Researcher: An arginine on a strand, with a helix alongside, marks this site on a Clostridium glycosyltransferase family 2 protein, possibly a single domain.

The target is: LYMEKLVSIAIVNWNGEKYLYKCIKSLLNQNYKNIEIIVIDNDSTDNSVKIIEENFLDSIKLFRNKNTGYAD

The starting nanobody is: DVQLVESGGGLVQAGGSLRVSCAASGRTISRYTIGWFRQAPGKEREFVAAINGYDGSTYYADSVKGRFTISRDSAKNTVYLQMNSLKPEDTAVYYCAAIVGYIDPEPIGVGDANYWGQGTQVTVSS

Co-folded model of the target and the binder:
Amino acid sequence: LYMEKLVSIAIVNWNGEKYLYKCIKSLLNQNYKNIEIIVIDNDSTDNSVKIIEENFLDSIKLFRNKNTGYAD
Amino acid sequence: DVQLVESGGGLVQAGGSLRVSCAASGRTISRYTIGWFRQAPGKEREFVAAINGYDGSTYYADSVKGRFTISRDSAKNTVYLQMNSLKPEDTAVYYCAAIVGYIDPEPIGVGDANYWGQGTQVTVSS
Repeated sequence: LYMEKLVSIAIVNWNGEKYLYKCIKSLLNQNYKNIEIIVIDNDSTDNSVKIIEENFLDSIKLFRNKNTGYAD
Repeated sequence: DVQLVESGGGLVQAGGSLRVSCAASGRTISRYTIGWFRQAPGKEREFVAAINGYDGSTYYADSVKGRFTISRDSAKNTVYLQMNSLKPEDTAVYYCAAIVGYIDPEPIGVGDANYWGQGTQVTVSS
């Protein structure tokens, strides 16, 4: 059987709790099944990481970037 | 939620070795960065070592490099800290912590941890 190619989807997130659930859910509900979803969280202080942990942790890869700059 | 239980602490002579364990339950550790922190009396809790659940990358505080080794056993959902060449300044309560996802470790701090164990006492006598 022909294997479909892997599609890697990267989402860059910062304090996007209003959008993140719907965005990831929509990607997971697609008919194309050979996907990898990668979320890069840029040191969010909202509920973004909690949303991923509770709903998507087994479905996606989460990478957390530390904000080491002045913004703290 | 993930629950973390440390074990293996005790009294050891300076120069000796000790292995502490962090058993995780509730979720597999494969999606977390698991770290060890320690707190000596009257001092702030500080980072010791961490291992990334995705690829097994390891990270160490400068004060323990070359003496401590962090490892994991995914089948047992457990992380270990092998502590060699122990010094009296290593005396502390050692806490296991879980960080959701992969984190580039510099710097890993107390605020990055999402879950904590109850701690295990390590005492190094002269």

Numbering runs sequentially along each chain. Where does the nanobody sit?

Modeller: Its CDR3 pairs with the target strand from K61 to R64 and reaches loop residue K66, while CDR1 meets the helix bearing E53 and L57. Every structure and verdict here is computed, with no affinity measured. Mutations are always in the nanobody, and each candidate is compared with the current lead.

Researcher: In CDR3, D112 forms a salt bridge with target K66, and N114 hydrogen-bonds to target R64. Is it a worse binder after D112P and N114S?

Modeller: Yes, it is predicted to bind far worse, with no reliable pose. Proline cannot keep the salt bridge, and serine may fall short of R64. Either could be responsible.

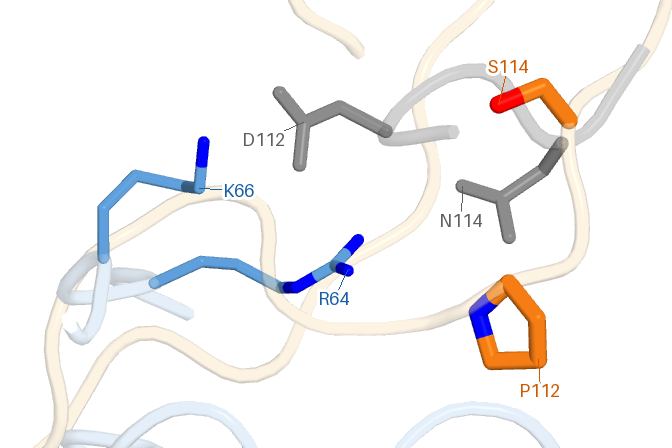
D112P and N114S overlaid on the earlier pose near R64 and K66, with old side chains gray, new ones orange and target residues blue. Dashes in these pictures mark polar contacts in a single prediction; the description keeps to bonds found in a majority of the models.

Researcher: CDR3's G101 grazes target L62, and I103 rests against R64 and K66. Are G101L and I103K beneficial, detrimental or neutral?

Modeller: Highly detrimental in the prediction, and the placement becomes uncertain. Leucine may crowd the strand, while lysine brings positive charge to two basic residues.

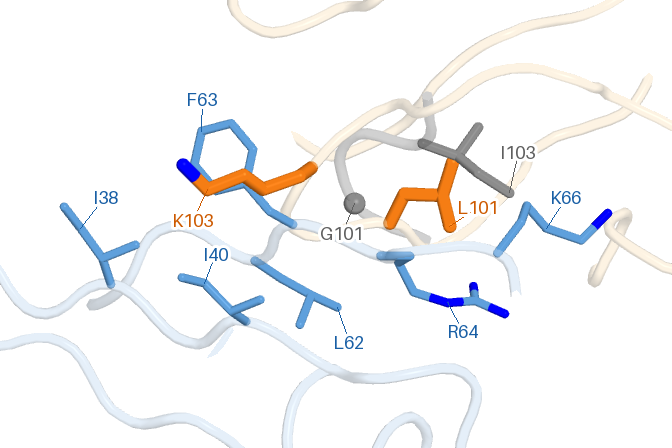
G101L and I103K overlaid on the earlier pose near L62, R64 and K66.

Researcher: R31 in CDR1 lies against target L57, and D112 bridges to K66. Do R31I and D112E strengthen the hold?

Modeller: No, predicted binding gets weaker. I31 still touches L57 and E112 touches K66, but the salt bridge disappears and neighbouring contacts shift. The longer acid may misplace its charge, though R31I could also contribute.

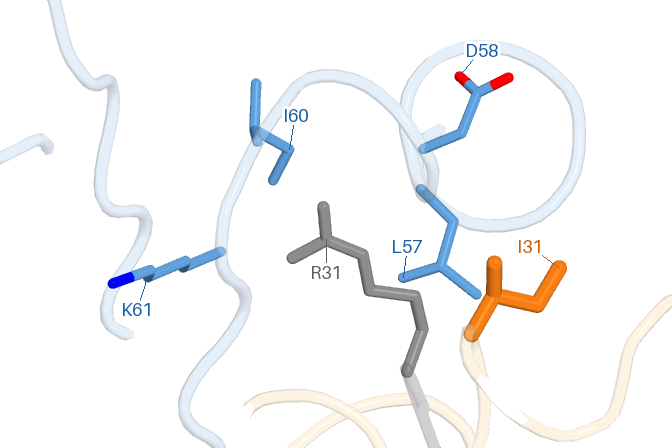
R31I beside target L57, D58 and I60.

Researcher: R31 touches L57, while CDR3's V100 nestles against target V49 and E53, its backbone bonding to R64. Are R31Y and V100M likely to reinforce the interaction?

Modeller: No, the prediction has it undermined, without a dependable pose. Methionine may be too long for the space between helix and strand, but the tyrosine's part is unresolved.

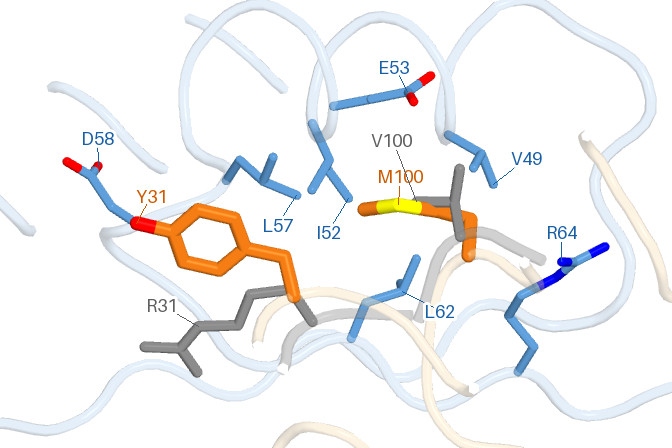
R31Y and V100M near target V49, E53 and L57.

Researcher: P107 in CDR3 only brushes target K66 and T68. After P107D, how well does it bind?

Modeller: Better, by prediction, so this becomes the current lead. D107 settles against K66. That fuller contact may explain the gain, since no new salt bridge appears.

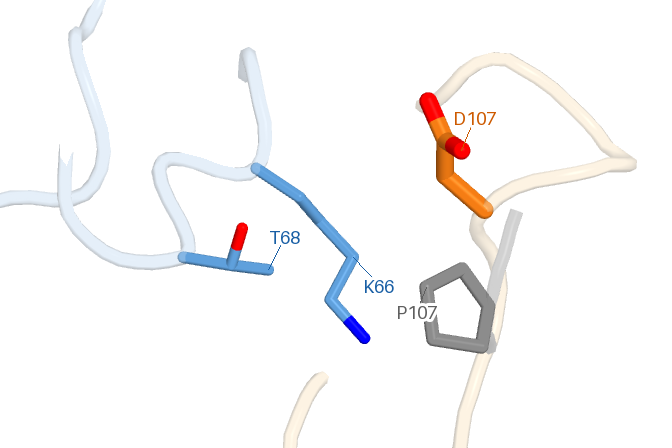
P107D beside target K66 and T68.

Researcher: Back to V100, against target V49 and E53. Is binding worse after V100R?

Modeller: Yes, far worse in the model, which finds no convincing pose. Arginine could in principle pair with E53, but is probably too large for this snug, partly hydrophobic spot.

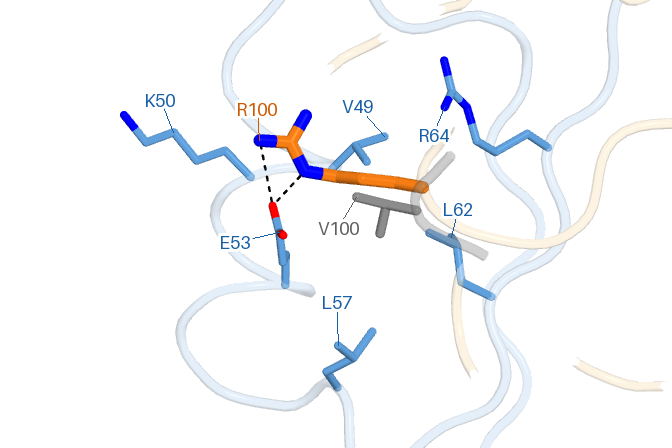
V100R among target V49, E53, L57 and R64.

Researcher: Y32 in CDR1 and Y115 in CDR3 both touch and hydrogen-bond to target E53, and Y32 also meets L57. Which label fits Y32F with Y115F?

Modeller: Detrimental, as predicted. F32 keeps L57 and F115 still touches E53, but both hydrogen bonds vanish. The glutamate probably needs a polar partner when covered.

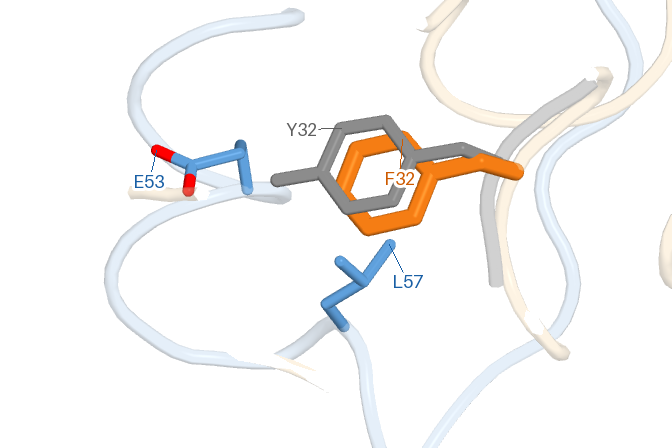
Y32F beside target E53 and L57.

Researcher: G101 makes only glancing contact with target L62. Does G101S strengthen binding?

Modeller: No, computed binding is much weaker, and no pose is trustworthy. Even a small side chain fails, suggesting that there is no room or that the loop needs glycine's backbone freedom.

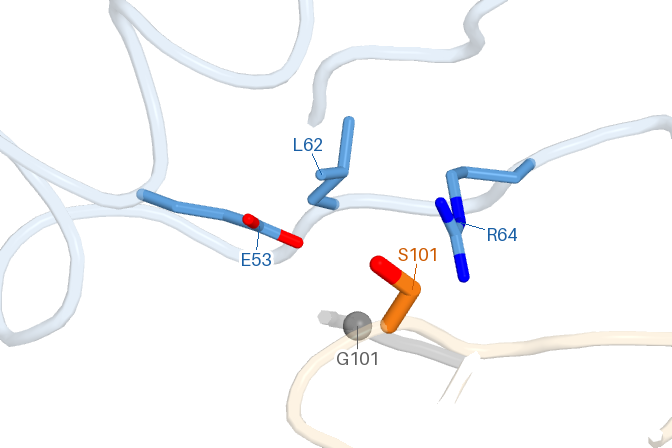
G101S near target E53, L62 and R64.

Researcher: G109 in CDR3 has no lasting target contact. Would G109D reinforce the interaction?

Modeller: No, it is predicted to stay much as it is. D109 finds no steady partner either, which probably explains it. The current lead stands.

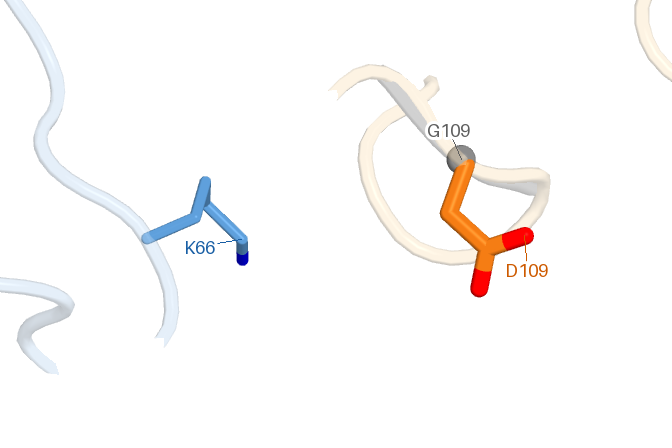
G109D with target K66.

Researcher: CDR2's Y54 leans on target K61 and hydrogen-bonds to the L62 backbone, while I103 touches R64. How does it bind after Y54L and I103M?

Modeller: Better, the prediction says, and both enter the current lead. L54 trades its old contacts for F63, and M103 spans R64 and K66. Nanobody R31 gains a bond to the I60 backbone, I99 meets R64, and V100 reaches L57. Improved hydrophobic fit is plausible, though neither mutation can be credited alone.

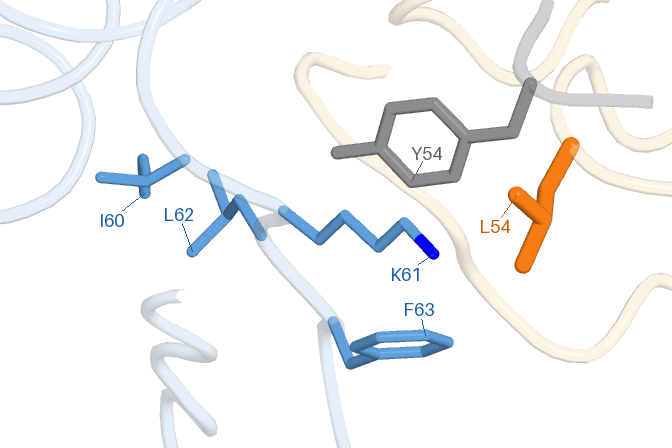
Y54L beside target K61, L62 and F63.

Researcher: CDR3's I99 now lies against target R64, and Y115 hydrogen-bonds to E53. Is it a worse binder after I99V and Y115H?

Modeller: No, it is predicted to bind better, and both are kept. H115 preserves the bond and contact with E53, V99 draws back from R64, and nanobody D112 gains a backbone bond to R64. The smaller side chains may let the loop seat better.

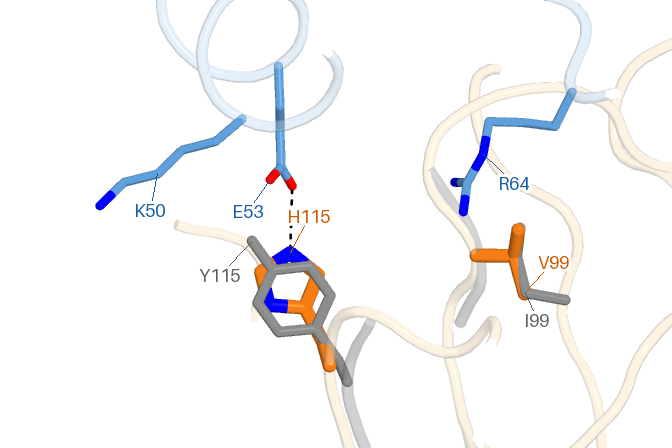
I99V and Y115H near target E53 and R64.

Researcher: Y102 in CDR3 covers target K61 and F63, and pairs backbone to backbone with L62 and R64. What label does Y102R get?

Modeller: Strongly detrimental, in the model. R102 retains the backbone bonds and F63 but loses K61. The nanobody's R31 also loses its bond to I60, and L54 leaves F63. A ring probably suits this surface better than a positive charge beside lysine.

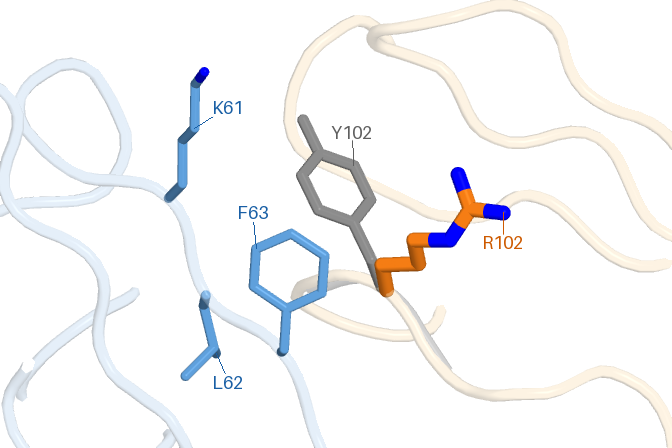
Y102R beside target K61, L62 and F63.

Researcher: Y32 still bonds to target E53 and touches L57. Does Y32F alone strengthen the hold?

Modeller: No, predicted binding stays roughly level, so the lead keeps tyrosine. F32 holds L57 and gives up the hydrogen bond. With H115 available to E53, one donor may suffice. The earlier double mutation removed both, though in a different background.

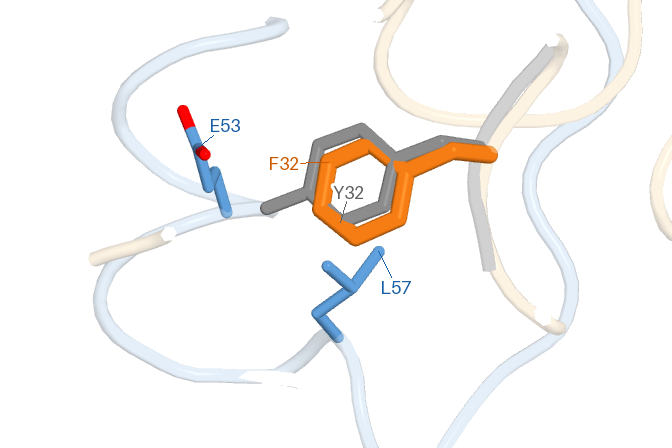
Y32F next to target E53 and L57.

Researcher: Y32 has those same contacts, and D107 rests on target K66. Are Y32E and D107F likely to reinforce the interaction?

Modeller: No, they are predicted to undermine it badly, leaving the pose unresolved. Glutamate would face E53 with like charge and remove the ring from L57, although the bulky F107 may share the blame.

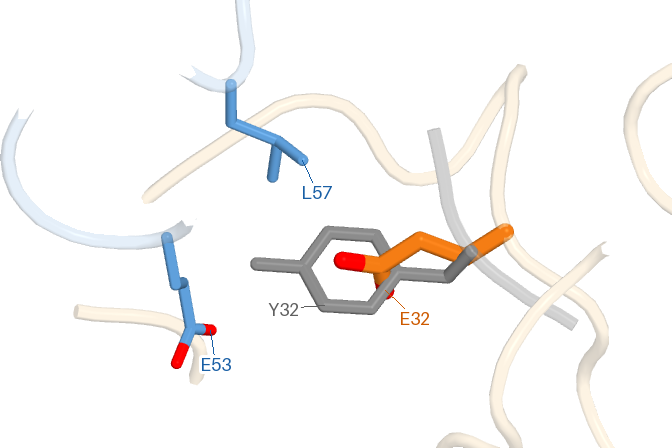
Y32E overlaid on the earlier pose near E53 and L57.

Researcher: Y102 lies over target K61 and F63, and N114 bonds to R64. How well does it bind after Y102F and N114W?

Modeller: Much less well, by prediction, with no credible placement. Phenylalanine keeps the ring, so a large tryptophan displacing the bond to R64 seems the likelier cause, but the two are not separated.

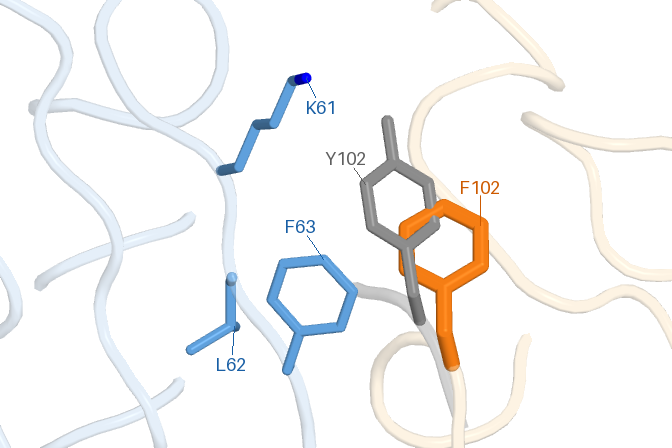
Y102F overlaid on the earlier pose near K61, L62 and F63.

Researcher: V100 contacts target V49, E53 and L57, and D107 contacts K66. Is binding worse after V100T and D107I?

Modeller: No, it is predicted to be about the same, and neither is kept. Threonine, shaped like valine, retains the contacts and adds a hydrogen bond to E53. I107 touches K66 and adds a backbone bond to it. Shape may matter more than charge here, unless the effects cancel.

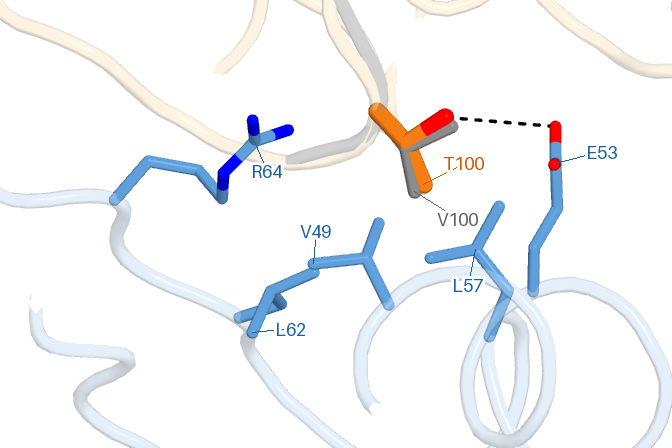
V100T among target V49, E53 and L57.

Researcher: G101 skims target L62, and Y102 pairs with the strand over K61 and F63. Beneficial, detrimental or neutral for G101N and Y102H?

Modeller: Severely detrimental in the prediction, with no secure pose. Losing glycine could be enough, given the serine result, so histidine's own effect is unknown.

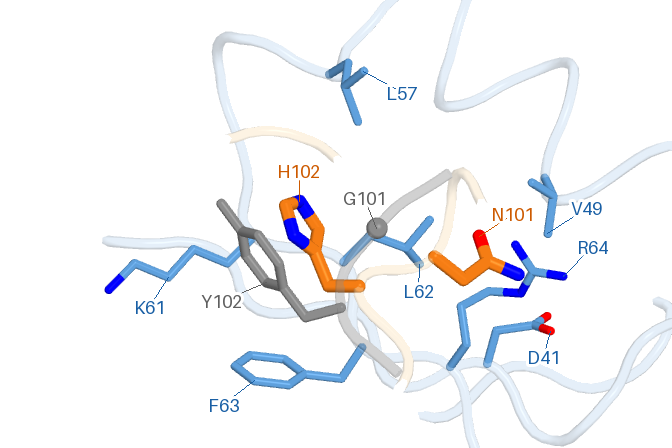
G101N and Y102H overlaid on the earlier pose near K61, L62 and F63.

Researcher: Which design is best overall?

Modeller: The one carrying Y54L, I99V, I103M, P107D and Y115H. It is predicted to bind far better than the start, with a confidently modelled interface.

Its sequence is: DVQLVESGGGLVQAGGSLRVSCAASGRTISRYTIGWFRQAPGKEREFVAAINGLDGSTYYADSVKGRFTISRDSAKNTVYLQMNSLKPEDTAVYYCAAVVGYMDPEDIGVGDANHWGQGTQVTVSS

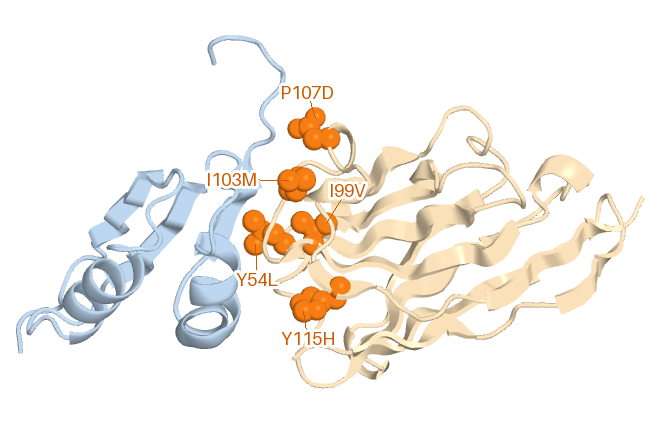
The final complex, with the target pale blue, the nanobody pale orange and changed side chains as orange spheres.

Researcher: What does this target want from a binder?

Modeller: The predictions favor a CDR3 paired with the target backbone at L62 and R64, with a small branched residue at nanobody position 100, glycine at 101 and tyrosine at 102. Target E53 appears to want a hydrogen-bond donor, supplied by H115 or Y32, while a ring at 32 covers L57. The best design also sets leucine 54 against target F63, methionine 103 and N114 against R64, and D107 and D112 against K66, with D112 making the salt bridge.

The predictions argue against long side chains at 100, any side chain at 101, arginine at 102, and removing both donors to E53. Less certainly, since these come from paired mutations, avoid an acid at 32, lysine at 103, and replacing D112 or N114.